Mutations in an antibody Fv modelled against a NIL domain-containing protein

The Fv covered a largely helical surface of a NIL domain-containing protein from Actinomycetota, where hydrophobic side chains lay among acidic and basic ones. All structures and binding changes described here were predicted by computation, and none was observed experimentally.

Target sequence: MTTSQRLFVSFPEALVDRPMVYEIIKRFDVIPSIRRANVEEHSGWTILEISGEAQSIADSIAYLEELGCTVNQMEGDVLQG

Starting design: VH: DVQLQESGPSLVKPSQTLSLTCSVTGDVYIVGFWSWIRKFPGNRLEYMGYVGLSGRTSYNPSLKSRISITRDTSKNQYYLDLNSVTTEDTATYYCANGPLEYWGQGTLVTVSA VL: DIVLTQSPATLSVTPGNSVSLSCRASQSVRRALHWYQQKSHESPRLLIKYASERASGIPSRFRGRGRGTRFRLSINSVETEDFGMYFCQQDNRPNSTFGGGTKLEIK

A model of the two together, with the target as the first chain:
Amino acid sequence: MTTSQRLFVSFPEALVDRPMVYEIIKRFDVIPSIRRANVEEHSGWTILEISGEAQSIADSIAYLEELGCTVNQMEGDVLQG
Amino acid sequence: DVQLQESGPSLVKPSQTLSLTCSVTGDVYIVGFWSWIRKFPGNRLEYMGYVGLSGRTSYNPSLKSRISITRDTSKNQYYLDLNSVTTEDTATYYCANGPLEYWGQGTLVTVSA
Amino acid sequence: DIVLTQSPATLSVTPGNSVSLSCRASQSVRRALHWYQQKSHESPRLLIKYASERASGIPSRFRGRGRGTRFRLSINSVETEDFGMYFCQQDNRPNSTFGGGTKLEIK
């Protein structure tokens, strides 16, 4: 069963050049959509909407956190705003 | 490119701590999990655990409280400590970066009285 | 832990012929299944990542496929440098695990 979560993901300088979005696609069969992003020399953040099976989304979040990202679920589908 | 090199003793006595260092040179911003893997006599590979960029670790449950993987980012070094070794810990030890694309040359550690 | 079962344990082949190696996972690892070659006295060498993507510098005669619990590594027209051990590895879930290996040897 496919579901979707919108996530605020922030990452430190060491992860700026890492293709994390590609990795979660390949590892967990999720479909991420980048809604917004800001990438600076020393840090970055992105808002990802990740679609897939609920467990695959959970595994993607855990993976990003193990890499060193901070991942926060954005409440409600704030797609209107 | 990145190069990894394991270093440490080749012989350790039972009950002692096996301590190994992984030294990384080259493009040290290749990120991922910094892993330790060992190969036993008989060609069996065992994933021992990793340390990530945040300092978070994950260890093989079979090694439980005997293992510690740490890092010193100022030296580009990653460390393995395995406590209370027995002859069954005799193996070739590798450090690697994942997905395990970069491997060190491996170092044979023999545990013998 | 996810158990990876590789078969056959040993595969004898004449150079020029093609072979297929199997890796079966005890539960789904999605596409987080990787293949390695290890020759005597060398470190493992990554061949295939994410089930089907060849690593940099790997010849096209190596081809991976599969998803979930069933994976295969094919080697078309085996060359003399291909003999050695082949391992599969999953890192879909902690703890990462390796298969028991397949020895590819000259017939």

Residues were numbered sequentially along each chain, with Fv positions marked heavy or light. Each variant was built from, and compared with, the working design, meaning the best one up to that point.

The first variant was heavy L53V + light A32D. The leucine had rested against target A14 and L15, and the alanine had grazed target R27. Predicted binding was much weaker, and no reliable pose emerged. Valine may have fallen short of the hydrophobic patch, or aspartate may have fitted poorly in a confined space.

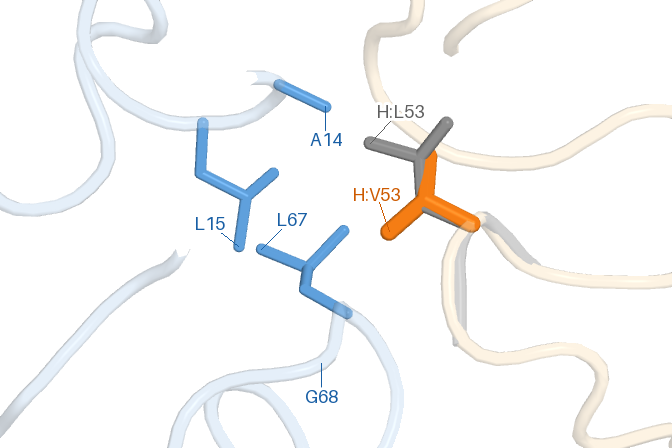
Heavy L53V near target A14 and L15, overlaid on the earlier pose, with the old side chain gray, the new one orange and target residues blue. Only one of the repeated predictions is pictured each time, with dashes for its possible hydrogen bonds; the text goes by what most predictions agree on, which may be fewer bonds.

Light A32V + E53D changed the same alanine and a glutamate that hydrogen-bonded to target Y22. The pair was predicted to boost binding and became the working design. Valine packed against target R27, while aspartate kept the hydrogen bond and added a salt bridge to target K26, perhaps because its shorter side chain placed the charge better. Light R30, meanwhile, lost its salt bridge to target D59.

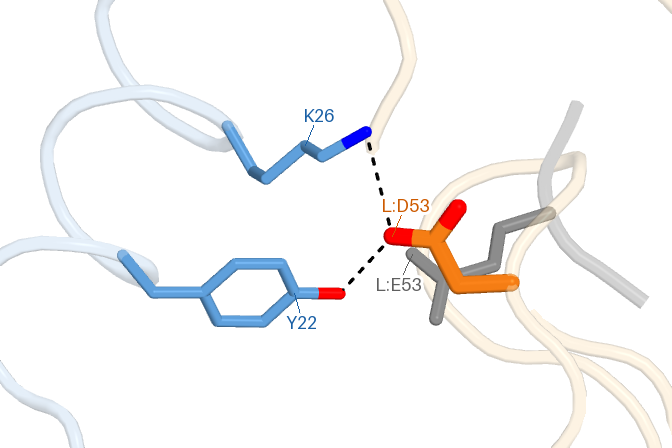
Light E53D with target Y22 and K26.

In heavy Y29H + light V32A, the tyrosine had lain against target E13 and the valine against target R27. Predicted binding was essentially unchanged. Histidine made no lasting contact, but the restored alanine still packed on R27. This hinted that the previous gain owed more to light D53 than to the valine.

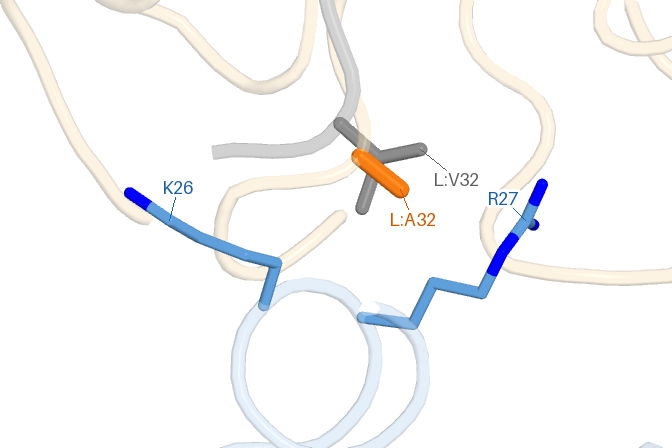
Light V32A with target K26 and R27.

Light R30G + V32T replaced an arginine hydrogen-bonded to the backbone of target R27, along with the valine beside that residue. The result was a large predicted loss, with no dependable model of the complex. Glycine could not supply the side-chain hydrogen bond and may have loosened the loop, while threonine put a hydroxyl at a packing site.

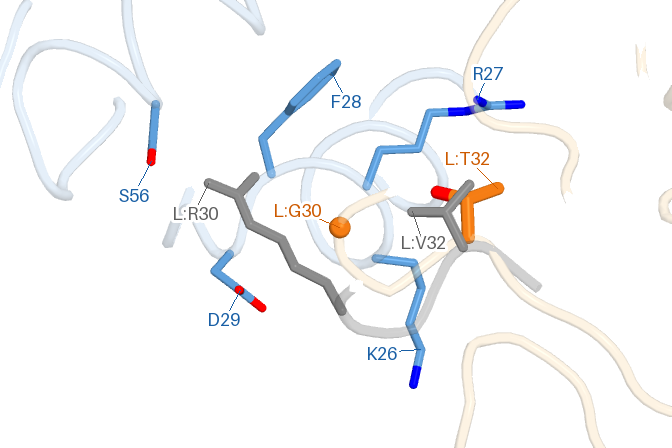
Light R30G + V32T near target K26, R27 and D29.

Heavy G52N + light Y50W altered a glycine that skimmed target E66 and a tyrosine that lay across target Y22, K26 and R27, hydrogen-bonding to the last. By the model, this variant was far less likely to bind, and its placement was uncertain. Both substitutions added bulk and may have crowded the interface; tryptophan also lacked the tyrosine hydroxyl.

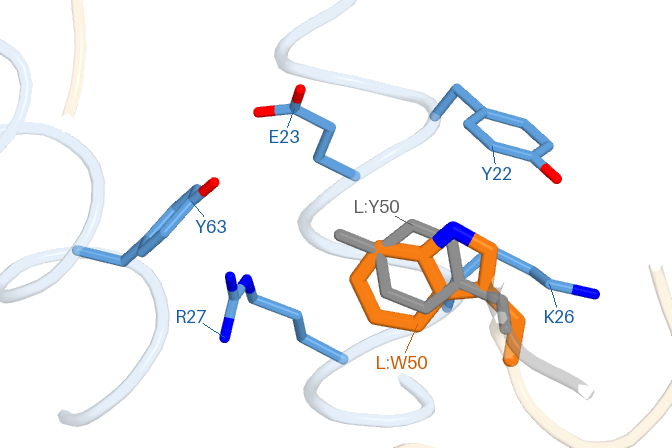
Light Y50W with target Y22, K26 and R27.

Heavy G52A + light N95T revisited the glycine near target E66 and changed an asparagine with no lasting target contact. Predicted binding was stronger, and both mutations were carried forward. Alanine packed against E66, threonine made no steady contact, and light R31 gained packing on target K26. A methyl group filling a small gap was a plausible explanation, although it was not tested alone.

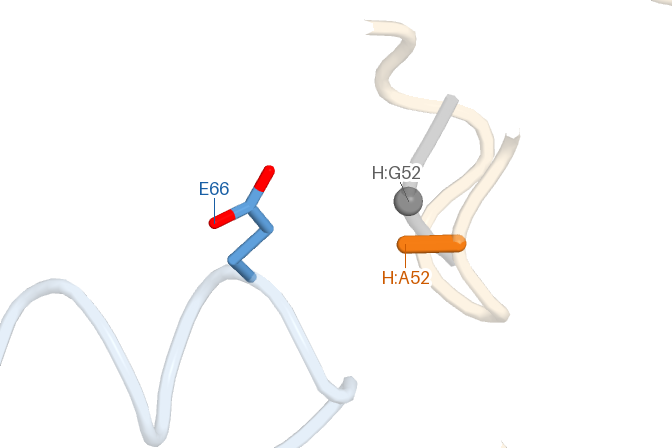
Heavy G52A with target E66.

Heavy F33S + light D91F removed a ring that sat against target Y63, E66 and L67 and an aspartate that formed a salt bridge and a backbone hydrogen bond with target R27. These mutations were predicted to diminish binding sharply, and the model found no convincing pose. The likely costs were lost hydrophobic packing and a lost charge partner for R27.

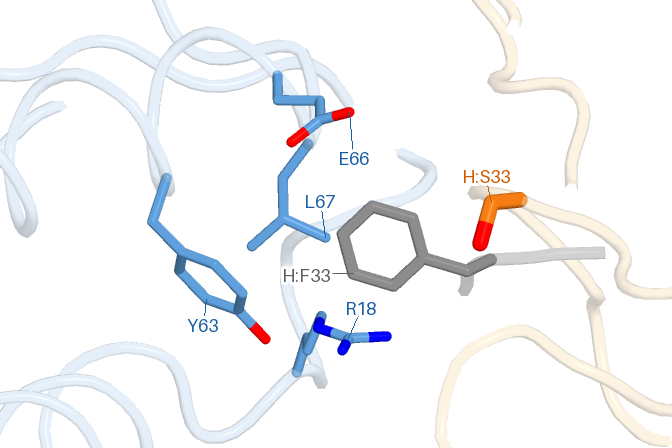
Heavy F33S near target Y63, E66 and L67, overlaid on the earlier pose.

In heavy V31A + G98D, the valine had touched target A14 and hydrogen-bonded through its backbone to target R18, whereas the glycine had no steady contact. A predicted gain made this the working design. Alanine preserved the valine's contacts, and aspartate formed salt bridges to target R18 and R27, plus a backbone hydrogen bond to R18. An acid placed between these arginines probably explained the gain, despite a potentially repulsive approach of light R93 to R27.

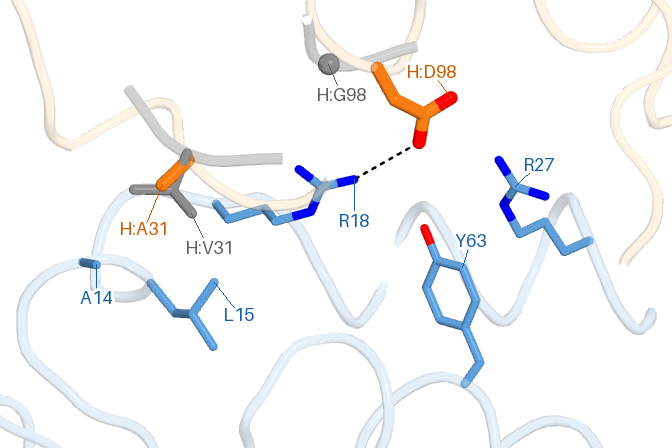
Heavy V31A + G98D with target A14, R18 and R27.

Heavy A31M + R56K changed that new alanine, next to target A14 and R18, and an arginine resting on target E66. Binding was predicted to stay about the same. Lysine packed as arginine had. Methionine only brushed R18, while heavy Y29 picked up contact with target D17, so small losses and gains may have cancelled.

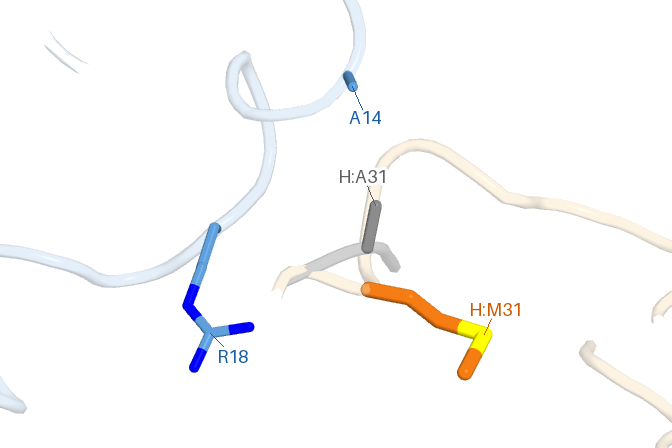
Heavy A31M with target A14 and R18.

Heavy F33W + light R30L replaced the ring on target Y63, E66 and L67 and an arginine by then only loosely touching target R27, F28, D29, S56 and D59. Predicted binding was far weaker. Tryptophan kept Y63 and E66 but lost L67, and leucine merely grazed R27. Contacts from heavy Y50 and S54 to target E66, and from heavy L53 to target L15, also fell away, suggesting that the larger ring displaced the neighbouring loop.

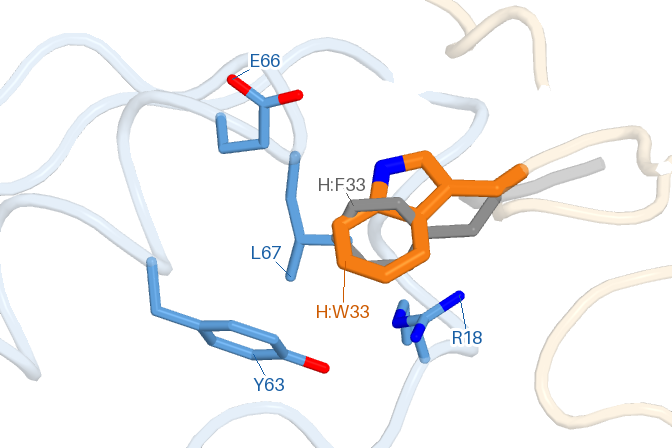
Heavy F33W with target Y63, E66 and L67.

Heavy F33R + light D91T changed the same ring and the aspartate paired with target R27. The model rated this variant less likely to bind. Arginine packed on target Y63 and L67 and formed a salt bridge with target E66, but brought positive charge close to R27. Threonine hydrogen-bonded to R27 without offsetting its charge, and light Y50 lost its hydrogen bond there. Poorer charge balance around R27 probably outweighed the new bridge.

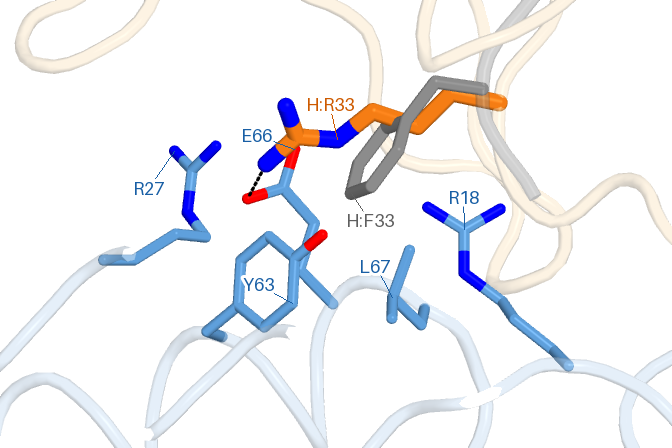
Heavy F33R with target R27, Y63, E66 and L67.

Heavy L53K + light D91K substituted the leucine on target A14 and L15 and the aspartate bridging to target R27. A large predicted loss followed. The heavy-chain lysine scarcely reached A14, the light-chain lysine kept only the backbone hydrogen bond to R27, and heavy A52 and S54 lost contact with target E66. Positive charge appeared ill suited to both a hydrophobic patch and the vicinity of an arginine.

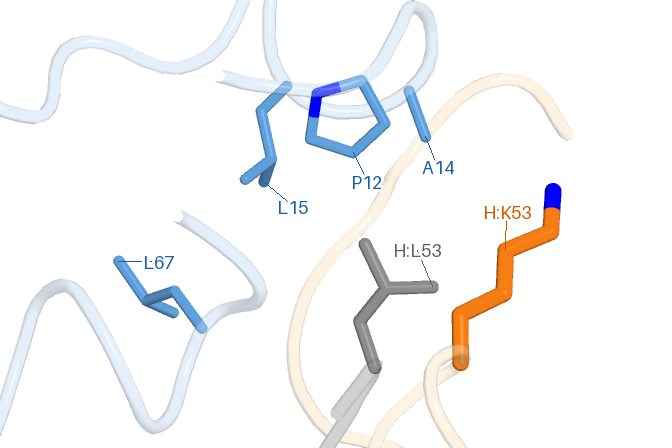
Heavy L53K with target A14, L15 and L67.

In heavy Y29L + light R30K, the tyrosine had packed on target E13 and A14 and hydrogen-bonded to E13, while the arginine had loosely touched the region around target D29 and D59. The model predicted no appreciable change in binding. Leucine retained the packing without the hydrogen bond, which therefore seemed dispensable. Lysine preserved the charge and most of the loose contacts.

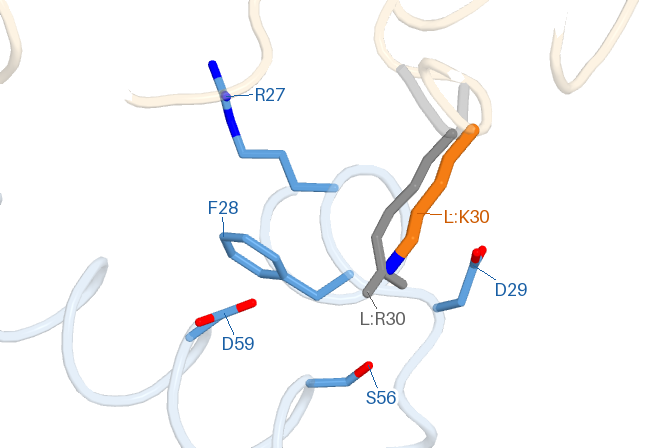
Light R30K with target R27, D29, S56 and D59.

Heavy F33W + light V32H altered the ring against target Y63, E66 and L67 and the valine against target R27. The pair was predicted to diminish binding greatly and gave no trustworthy pose. Both side chains were larger than those they replaced, making crowding plausible. Tryptophan had now featured in large predicted losses with different partners, strengthening the case against it.

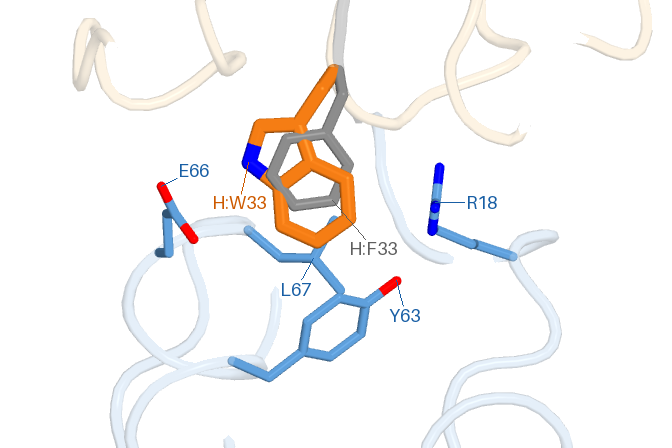
Heavy F33W near target Y63, E66 and L67, overlaid on the earlier pose.

Heavy F33I + light Y50M exchanged the aromatic residues on target Y63, E66 and L67 and on target Y22, K26 and R27, respectively. Predicted binding was much weaker, and the complex could not be modelled reliably. Hydrophobicity alone seemed insufficient, since neither replacement offered a flat ring and methionine lacked the hydroxyl for hydrogen bonding to R27.

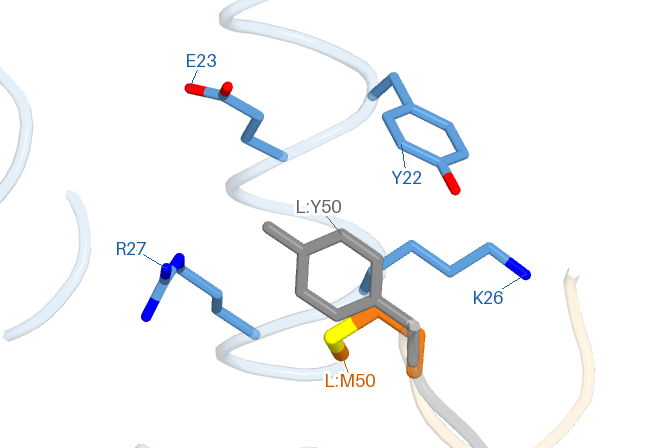
Light Y50M near target Y22, K26 and R27, overlaid on the earlier pose.

Heavy P99I + light D53S changed a proline that brushed target R18 and E23 and the aspartate linked to target Y22 and K26. This variant was less likely to bind, by the model. Isoleucine made only marginal contact with target R27. Serine kept the hydrogen bond to Y22 but not the salt bridge to K26, a probable cost, and light R31 also stopped packing on K26.

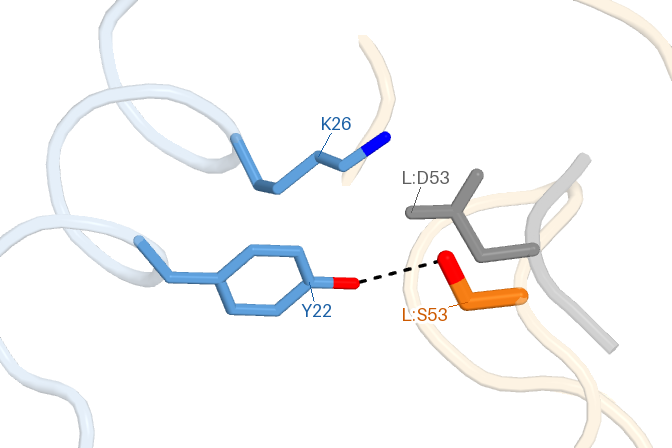
Light D53S with target Y22 and K26.

Heavy F33L + light R30E replaced the ring on target Y63, E66 and L67 and the arginine near target D29 and D59. The predicted loss was large, and no credible pose was obtained. Leucine may have fitted the ring's site poorly, and glutamate may have been repelled by the target aspartates.

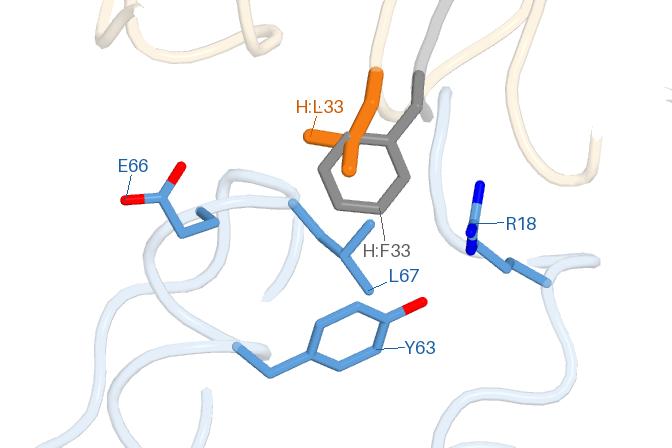
Heavy F33L with target Y63, E66 and L67.

In heavy S54K + light D53T, the serine had packed on target E66 and hydrogen-bonded to its backbone, and the aspartate had engaged target Y22 and K26. Predicted binding was weaker. Lysine shifted its contacts to target G68, while threonine only skimmed Y22 and K26. As with light D53S, the salt bridge and the packing of light R31 on K26 disappeared, again suggesting that the negative charge mattered.

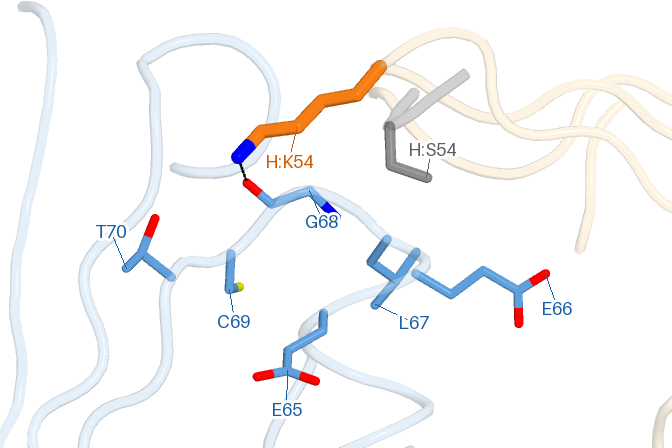
Heavy S54K with target E66, L67 and G68.

The best design overall carried heavy V31A + G52A + G98D and light A32V + E53D + N95T. Its interface was modelled with confidence, and its predicted binding was much stronger than that of the starting design.

Final design: VH: DVQLQESGPSLVKPSQTLSLTCSVTGDVYIAGFWSWIRKFPGNRLEYMGYVALSGRTSYNPSLKSRISITRDTSKNQYYLDLNSVTTEDTATYYCANDPLEYWGQGTLVTVSA VL: DIVLTQSPATLSVTPGNSVSLSCRASQSVRRVLHWYQQKSHESPRLLIKYASDRASGIPSRFRGRGRGTRFRLSINSVETEDFGMYFCQQDNRPTSTFGGGTKLEIK

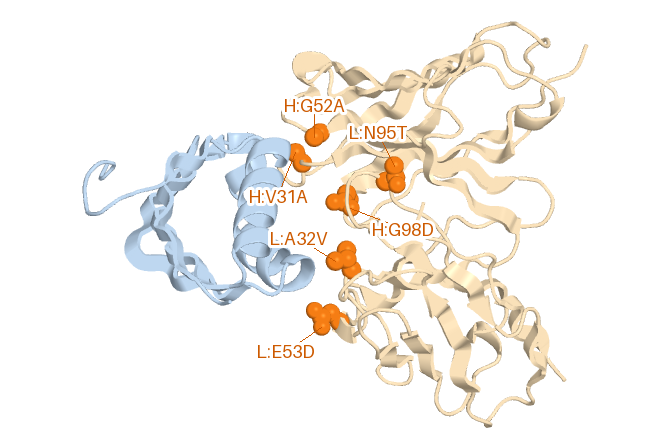
The final complex, with the target pale blue, the Fv pale orange and side chains differing from the start shown as orange spheres.

Although pairing of mutations left individual contributions uncertain, the predictions favored acids facing the target's basic residues: heavy D98 between target R18 and R27, light D91 at R27, and light D53 at K26. They also favored keeping heavy F33 on target Y63, E66 and L67, light Y50 across target Y22, K26 and R27, and heavy L53 on target A14 and L15. Small nonpolar side chains suited heavy position 52 and light position 32. Hydrogen bonds from heavy Y50 and S54 to target E66, and salt bridges from light R31 and R67 to target D29, completed the modelled interface. Heavy positions 29, 31 and 56 tolerated the substitutions tried, and light position 30 accepted arginine or lysine. The predictions argued against replacing heavy F33, light Y50 or heavy L53, removing the acids, giving up the positive charge at light position 30, or putting bulky or polar groups at the small packing sites.